Design review of a minibinder against an actinomycete DUF2493 domain-containing protein

Target sequence: MAGVMTIVGVSGHQRLPDAARLHADRTIREILAAVPGSLVGLSSLAEGADQLFAEILVDLGGTLHAVVPAKGYDATFSGAALDRFQRLLSAADIVTVLDHPEPGEAAYDDAGKFVAENSELLIAVWDGQPARGLGGTADAVAHARRFDRQVVIVWPDGVQRS

Starting binder, 70 residues: MSQEAAKKMLKEAKALLQKLKEMGAISEEEAKEAEEIIEELEKYDELTRRQKSVLFRLTARLHHALKMSQ

Computed backbone of the complex, before any changes:
Amino acid sequence: MAGVMTIVGVSGHQRLPDAARLHADRTIREILAAVPGSLVGLSSLAEGADQLFAEILVDLGGTLHAVVPAKGYDATFSGAALDRFQRLLSAADIVTVLDHPEPGEAAYDDAGKFVAENSELLIAVWDGQPARGLGGTADAVAHARRFDRQVVIVWPDGVQRS
Amino acid sequence: MSQEAAKKMLKEAKALLQKLKEMGAISEEEAKEAEEIIEELEKYDELTRRQKSVLFRLTARLHHALKMSQ
């Protein structure tokens, strides 16, 4: 059989309690290491889940496809998150910049839906609760399910989101 | 993705495919499949959402092949 390729995307919270981050690091690594054949990962490289996923993917030798929501996205980061964003963007094998003139809820929603509908498997680092006024992970999961994509929820029992 | 971004990706996929063929980094069967997809997509001024997804998957496959050849 010609090479099997699996496209895995990520959605998830930008702020991860330590317990959730450690759980996600272990669980995402297990999921990605078990993928047969070629591995392509889709991430918007947002702080938190997106960057964690991308770091693991690169460690495992997968192909990183960065989905940048808008022009000026880098300006939304600071400190260590900016350093990680720049490093991961540099390591990305493919970069898609969505056609939005500036960052914002519409751009983030578009990027989340782009990732969800183009993934065969969506890893959602998500406590399962409804969005708190920003949309995002809940919307991406709903979108993935509407397109019949597999969704794996990654969250440790009994931990509240930050 | 915009139609302009999609058309750029299509041109890049075509160039990457040619590079892979010259390197011997892609089988004749895979190259033929990729060529047929590229030729079909080149017929359209605007690509549908489904066609953009086909292009996206093709591009991912070609980049992976390049990465594995290095």

The binder met the target mainly through its third helix. That helix lay across strands bearing the target's Met5, Ile7, Ser38, Leu42, His65 and Ile94, and beside a target helix bearing Phe114, Glu117 and Asn118. The largely nonpolar center of the site was bordered by the target's acidic Asp93, Glu117 and Glu120.

All structures and effects described here came from computation rather than experiment. Each variant was made from, and compared with, the working design, meaning the best one up to that point. Swaps always refer to binder residues.

1. R57G removed a third-helix arginine that packed against target Ile7 and formed a salt bridge with Glu120. Predicted affinity decreased, and the starting binder remained the working design. The variant could not be placed reliably on the target. Glycine offers neither packing nor charge and tends to loosen helices, any of which could have mattered.

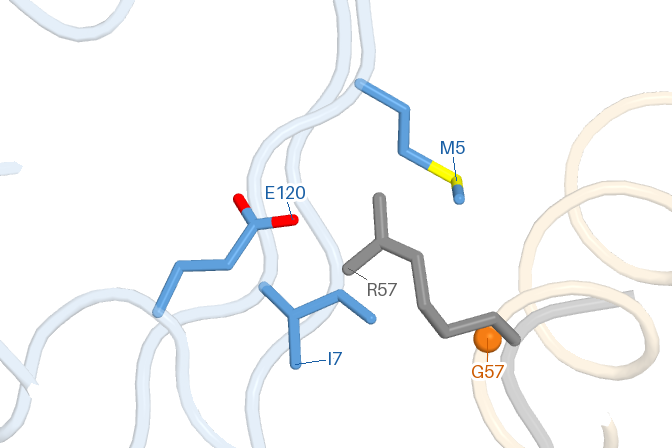
R57G near target Met5, Ile7 and Glu120, with the old side chain gray, the new one orange and target residues blue. In every panel, a dashed line is a polar contact in that particular model; the text follows the consensus of the predictions, so the two can differ.

2. R49K and K67L changed opposite ends of the third helix. Arg49 had paired with target Glu117, while Lys67 had paired with target Asp93 and hydrogen-bonded to the Gly62 backbone. The modelled interaction got much stronger, and both swaps were carried forward. Lys49 now lay against target Phe147 and Leu67 against Asp93. Elsewhere, binder Glu30 reached target Ala2, and binder Arg50 engaged target Phe147 and the Arg146 backbone. Better seating of the helix may have outweighed the lost salt bridges, though this variant alone could not credit either swap.

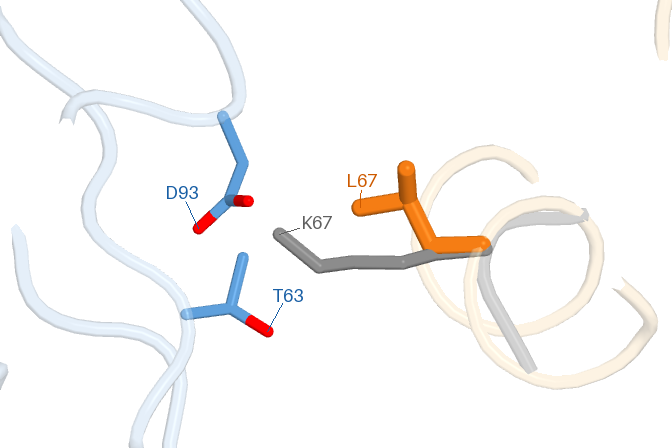
K67L beside target Thr63 and Asp93, with the old binder laid onto the new pose.

3. R61E and M68R altered the helix's C-terminal half, where Arg61 rested on target Met5 and paired with Glu120, and Met68 grazed target Thr63. The pair was predicted to weaken binding greatly and was dropped. Glu61 still touched Met5, but Arg68 found no lasting partner. Binder Arg57 took over the Glu120 salt bridge, while Arg50 lost its contacts. An acid near Glu120 was a plausible liability, although the swaps were not separated.

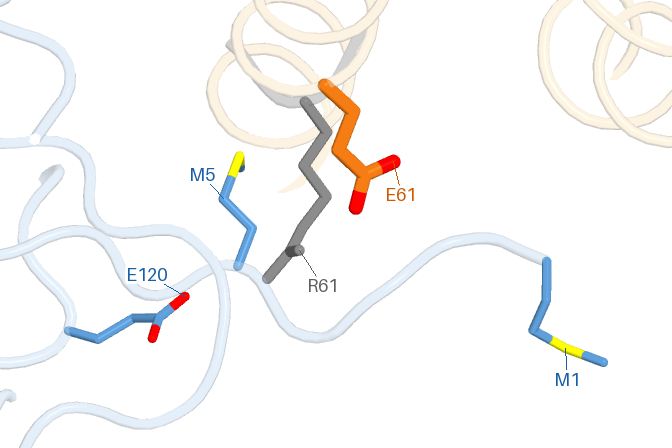
R61E with target Met1, Met5 and Glu120.

4. H64F replaced a histidine that sat against target Met5, Ser38 and Val40 and hydrogen-bonded to Ser38. Predicted affinity fell sharply, and no dependable binding mode emerged. Phenylalanine keeps a flat ring but is larger and cannot make that hydrogen bond, suggesting that this spot needed polarity as well as packing.

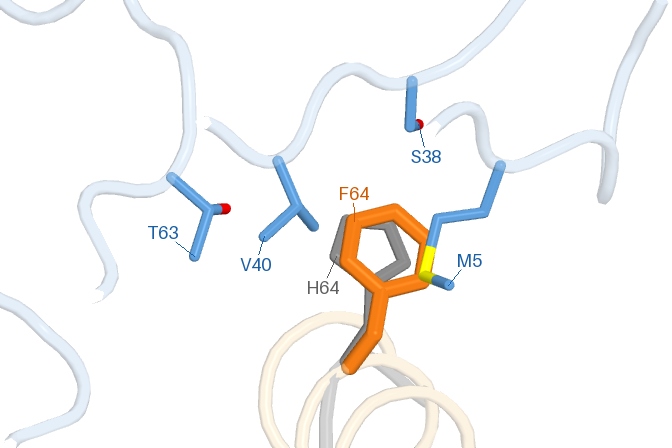
H64F among target Met5, Ser38, Val40 and Thr63.

5. H63R changed the neighboring histidine, which leaned on target Ile94. This variant was predicted to bind far more weakly, and its position on the target was uncertain. A compact ring probably covered the nonpolar isoleucine better than a long, flexible, charged side chain could.

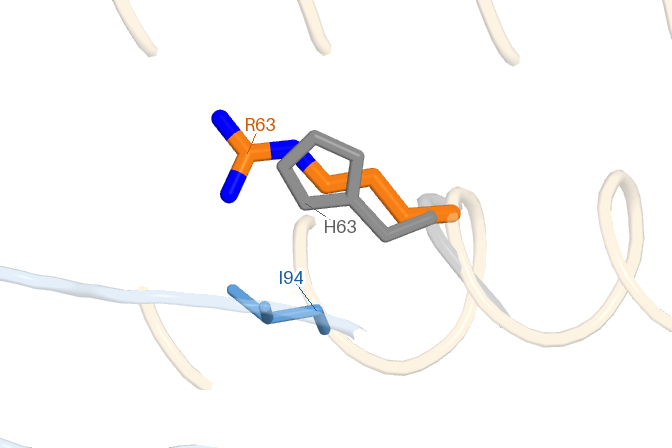
H63R next to target Ile94.

6. E33M swapped a glutamate on the second helix that had no consistent contact with the target. The modelled interaction got weaker, so Glu33 stayed. Methionine found no regular partner either, leaving the result unexplained by the contacts.

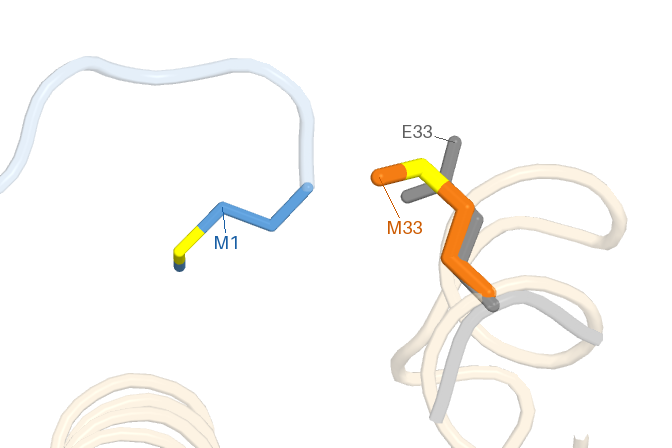
E33M shown with target Met1.

7. F56I changed the residue in the middle of the interface, nestled among target Leu42, His65, Phe114 and Asn118. It was predicted to destabilize the complex severely. Of those partners, Ile56 kept only Phe114, and the binder shifted. New contacts formed, including binder Thr59 with target Ile94, but binder Arg50 came away and Ser53 lost its bond to the target's Glu117 backbone. The smaller, branched side chain apparently could not fill the space the ring had occupied.

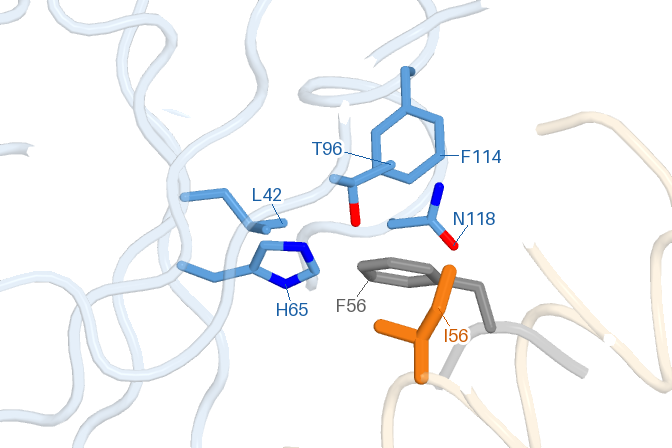
F56I among target Leu42, His65, Thr96, Phe114 and Asn118.

8. K49S and H64D were made together. Lys49 had touched target Phe147, and His64 had contacted target Met5, Ser38 and Val40. Predicted affinity decreased steeply, with no reliable pose to inspect. Serine was probably too short to reach Phe147, and aspartate would bring a charge against nonpolar neighbors, but either swap could have been responsible.

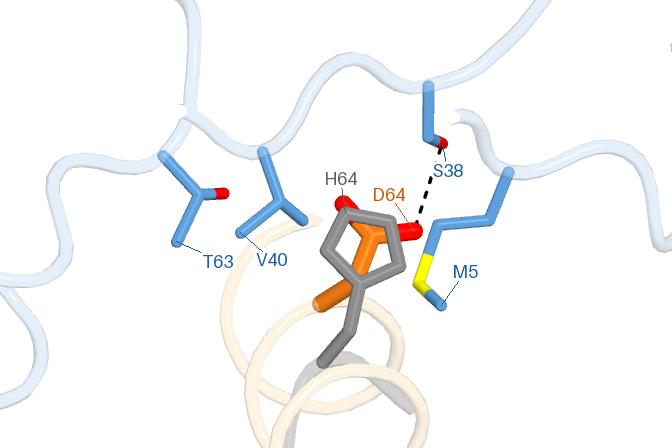
H64D among target Met5, Ser38, Val40 and Thr63.

9. S53N enlarged a serine that hydrogen-bonded to target Asn118, Arg149 and the backbone of Glu117. The swap was predicted to weaken binding substantially, and the model settled on no clear arrangement. Asparagine can also form hydrogen bonds, so the likely problem was its size and geometry in a close-fitting polar site.

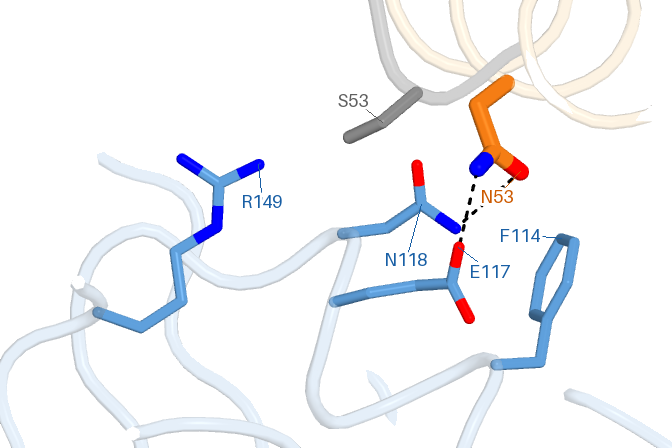
S53N near target Phe114, Glu117, Asn118 and Arg149.

10. K49M and R61F exchanged basic residues for nonpolar ones. Lys49 had rested on target Phe147, while Arg61 had covered target Met5 and paired with Glu120. The modelled interaction became much weaker, and the docking was unreliable. Removing positive charge beside an acidic rim may have been costly, though the blame could not be divided.

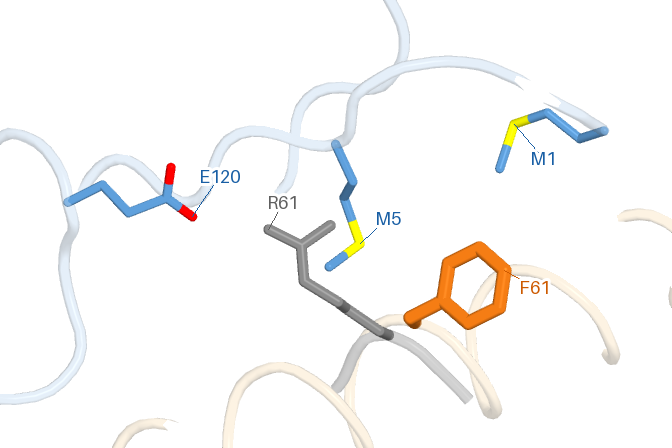
R61F with target Met1, Met5 and Glu120.

11. F56L put leucine in place of the ring enclosed by target Leu42, His65, Phe114 and Asn118. Predicted affinity dropped a long way, and no trustworthy pose was found. Leucine suits helices better than isoleucine does, so the loss with both suggested that the pocket needed the volume and flat shape of an aromatic ring.

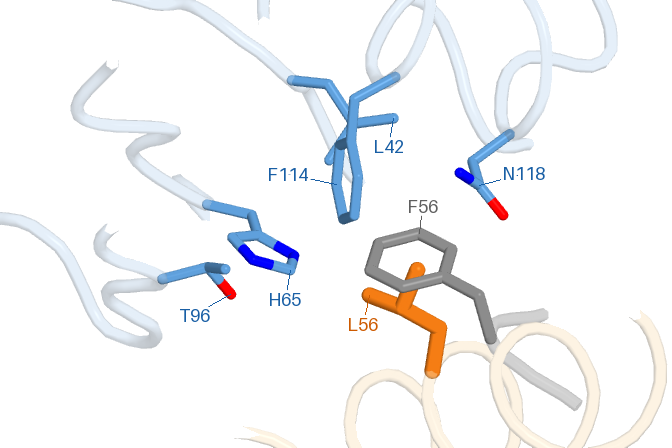
F56L among target Leu42, His65, Thr96, Phe114 and Asn118.

12. K49R returned arginine to the start of the third helix, where lysine touched target Phe147. Predicted affinity increased, and this became the working design. Arg49 kept Phe147 and added packing and a salt bridge with target Glu117, although binder Glu30 left target Ala2. Arginine's longer reach and broad charged tip probably let it serve both partners. The design now differed from the start only by K67L, which identified that swap as the source of the gain in variant 2.

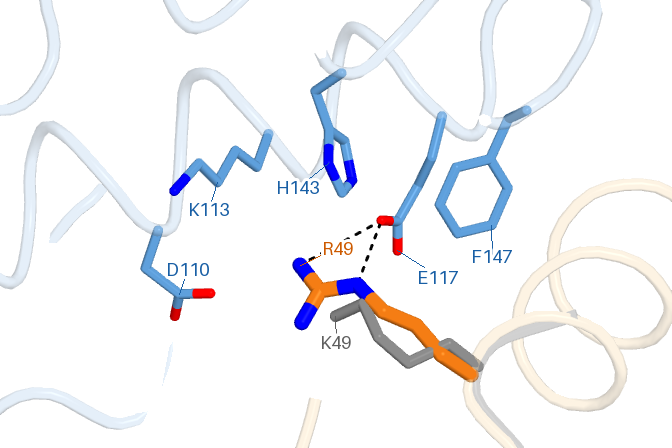
K49R near target Asp110, Lys113, Glu117, His143 and Phe147.

13. R61Y replaced an arginine whose steady partner in the current model was target Met5. The variant was predicted to bind more weakly and was set aside. Tyr61 packed on both Met1 and Met5 of the target, so the contacts did not explain the decline. Losing a positive charge near target Glu120, Arg61's partner in other models, was a possible cause.

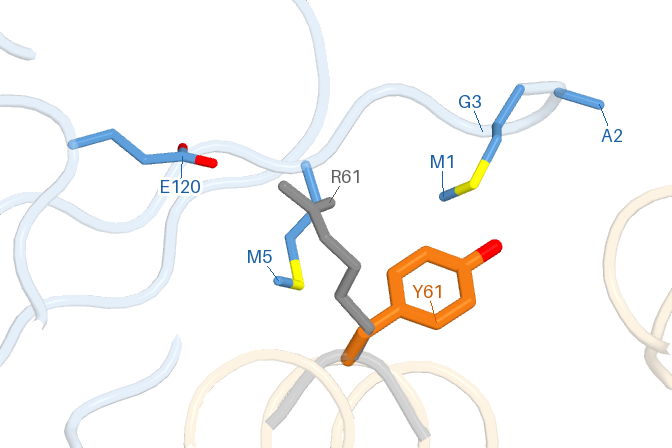
R61Y with target Met1, Ala2, Gly3, Met5 and Glu120.

14. R50K and L67K placed lysines toward both ends of the helix. Arg50 had held target Phe147 and the Arg146 backbone, while Leu67 only brushed target Thr63 and Asp93. Together they were predicted to destabilize the complex strongly. Lys67 regained the Asp93 salt bridge, but Lys50 held nothing steadily. The binder moved, costing Ser53 its bonds to target Glu117 and Arg149 and bringing binder Glu4 near the like-charged target Asp99. Both swaps may have contributed, since one gave up Arg50's contacts and the other reversed an earlier gain.

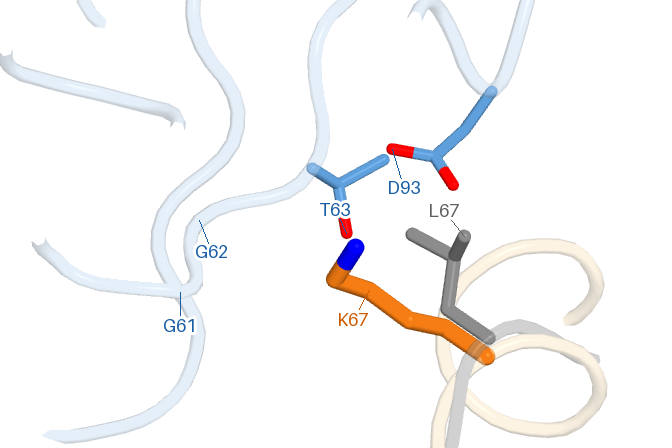
L67K near target Gly61, Gly62, Thr63 and Asp93, with the old binder laid onto the new pose.

15. L67E introduced an acid where leucine lightly touched target Thr63 and Asp93. The modelled interaction got far weaker. Glu67 hydrogen-bonded to Thr63 but sat close to the negative Asp93, and binder Arg50 lost its bond to the target's Arg146 backbone. Repulsion probably contributed, but lysine had also fared worse than leucine, so this position seemed to prefer an uncharged side chain.

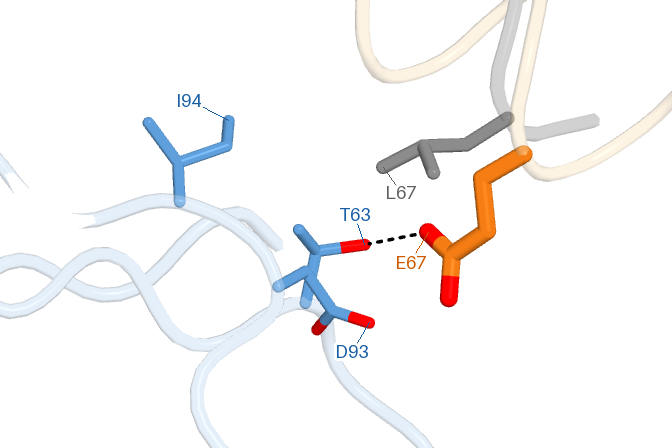
L67E beside target Thr63, Asp93 and Ile94.

16. A60V enlarged a mid-helix alanine that scarcely reached target Met5 and Ile7. It was predicted to strengthen binding and joined the working design. Val60 packed against target Ile7 and Val40, while binder His64 gave up its packing on target Ser38 but kept the hydrogen bond. The added methyl groups likely filled a small nonpolar gap above the strands.

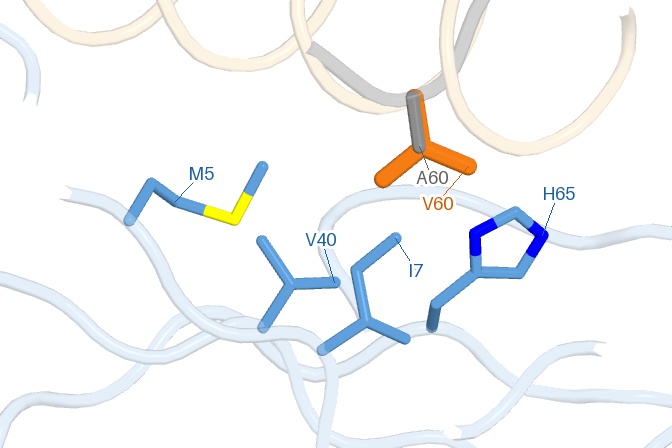
A60V among target Met5, Ile7, Val40 and His65.

17. R50Y and S53Q changed adjacent turns of the helix. Arg50 had contacted target Arg146 and Phe147, and Ser53 had bonded to target Glu117, Asn118 and Arg149. Predicted affinity decreased greatly, and neither swap was kept. Tyr50 made no lasting contact. Gln53 lay against Glu117 and Phe147 and retained only the Arg149 hydrogen bond, while binder Arg57 left Asn118. The loss of polar contacts at both positions offered a likely reason, without singling out either swap.

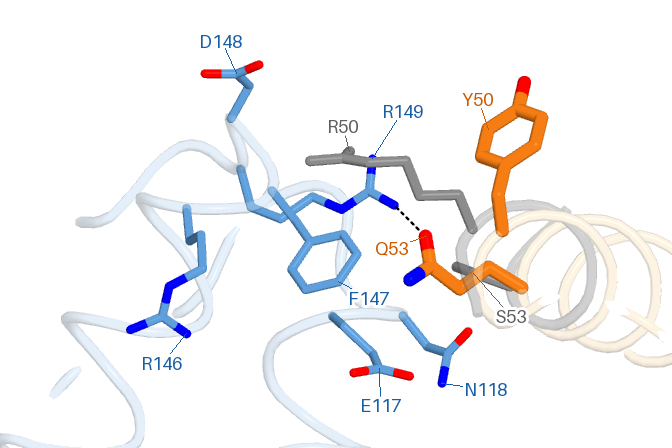
S53Q and R50Y with target Glu117, Asn118, Arg146, Phe147, Asp148 and Arg149.

18. S53Y put an aromatic ring where serine bonded to target Glu117, Asn118 and Arg149. This variant was predicted to bind much more weakly. Tyr53 pressed against Asn118 and Arg149 without the hydrogen bonds. Binder Arg50 lost its contacts and Arg49 its packing on Glu117, despite some new packing farther along the helix. As with asparagine and glutamine, extra bulk probably kept this end of the helix from sitting close.

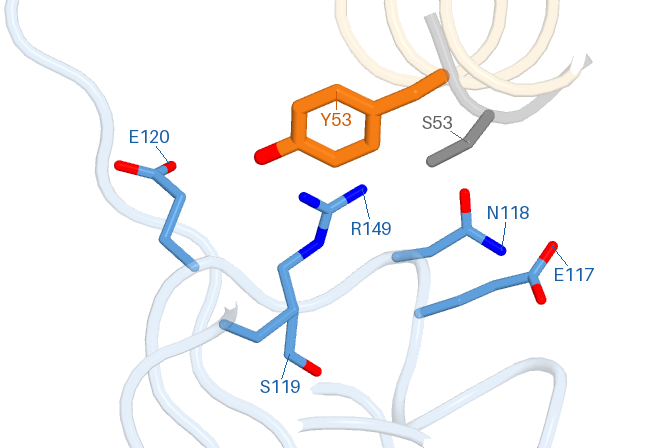
S53Y near target Glu117, Asn118, Ser119, Glu120 and Arg149.

19. R57Q and R61V neutralized a pair of arginines. Arg57 had packed on target Ile7 and Asn118, close to the like-charged Arg149, and Arg61 had contacted target Met5 and Glu120. The swaps were predicted to weaken binding heavily and left the pose unresolved, so the working design stood. Any relief of repulsion with Arg149 was presumably outweighed by lost packing and lost charge near Glu120, though the separate effects were unknown.

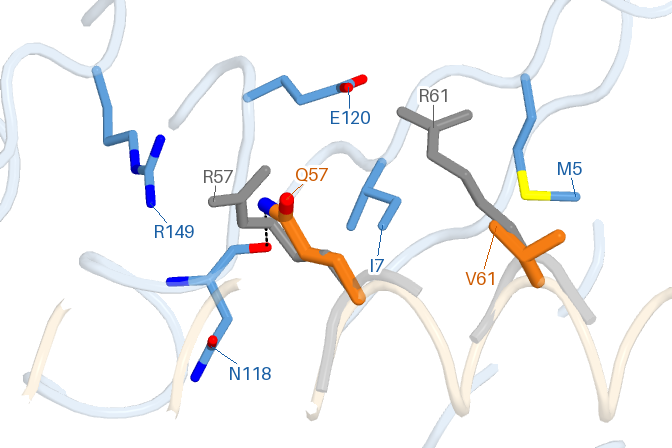
R57Q and R61V with target Met5, Ile7, Asn118, Glu120 and Arg149.

The best design was variant 16, which differed from the start only by A60V and K67L. It was predicted to bind far more tightly than the starting binder, and its interface was modelled with confidence.

Final sequence: MSQEAAKKMLKEAKALLQKLKEMGAISEEEAKEAEEIIEELEKYDELTRRQKSVLFRLTVRLHHALLMSQ

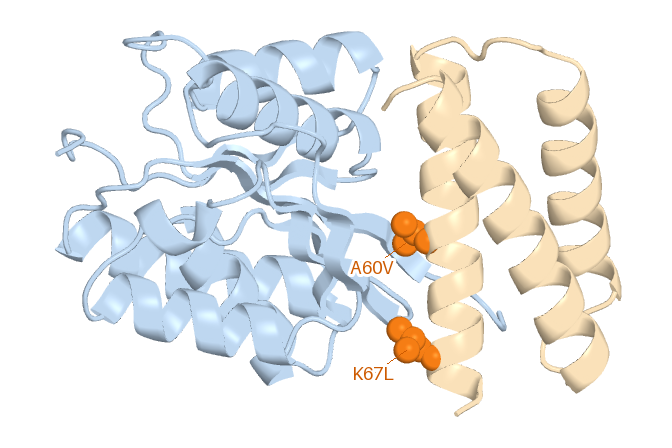
The final complex, with the target pale blue, the binder pale orange and side chains that differ from the start as orange spheres.

For this target, the predictions favored a helix with a closely fitted nonpolar center. Binder position 56 needed an aromatic ring among target Leu42, His65, Phe114 and Asn118, and valine suited position 60 over target Ile7 and Val40. Histidine was preferred at 63, against target Ile94, and at 64, where it combined packing with a hydrogen bond to target Ser38. Position 53 called for a small serine to bond with target Glu117, Asn118 and Arg149.

Around that center, the models favored binder arginines: Arg49 against target Glu117 and Phe147, Arg50 against Phe147 and the Arg146 backbone, Arg57 over Ile7 and Asn118, and Arg61 between Met5 and Glu120. The case for Arg50 was less direct, because it was only changed alongside other residues. Position 67 did best with uncharged leucine, even though lysine could pair with target Asp93.

The predictions argued against bulk at 53, aliphatic replacements at 56, either charge at 67, replacing the histidines and stripping away the arginines. An added salt bridge or packing contact did not by itself raise predicted affinity, and several variants that gained one lost their hold at binder Arg50 or Ser53.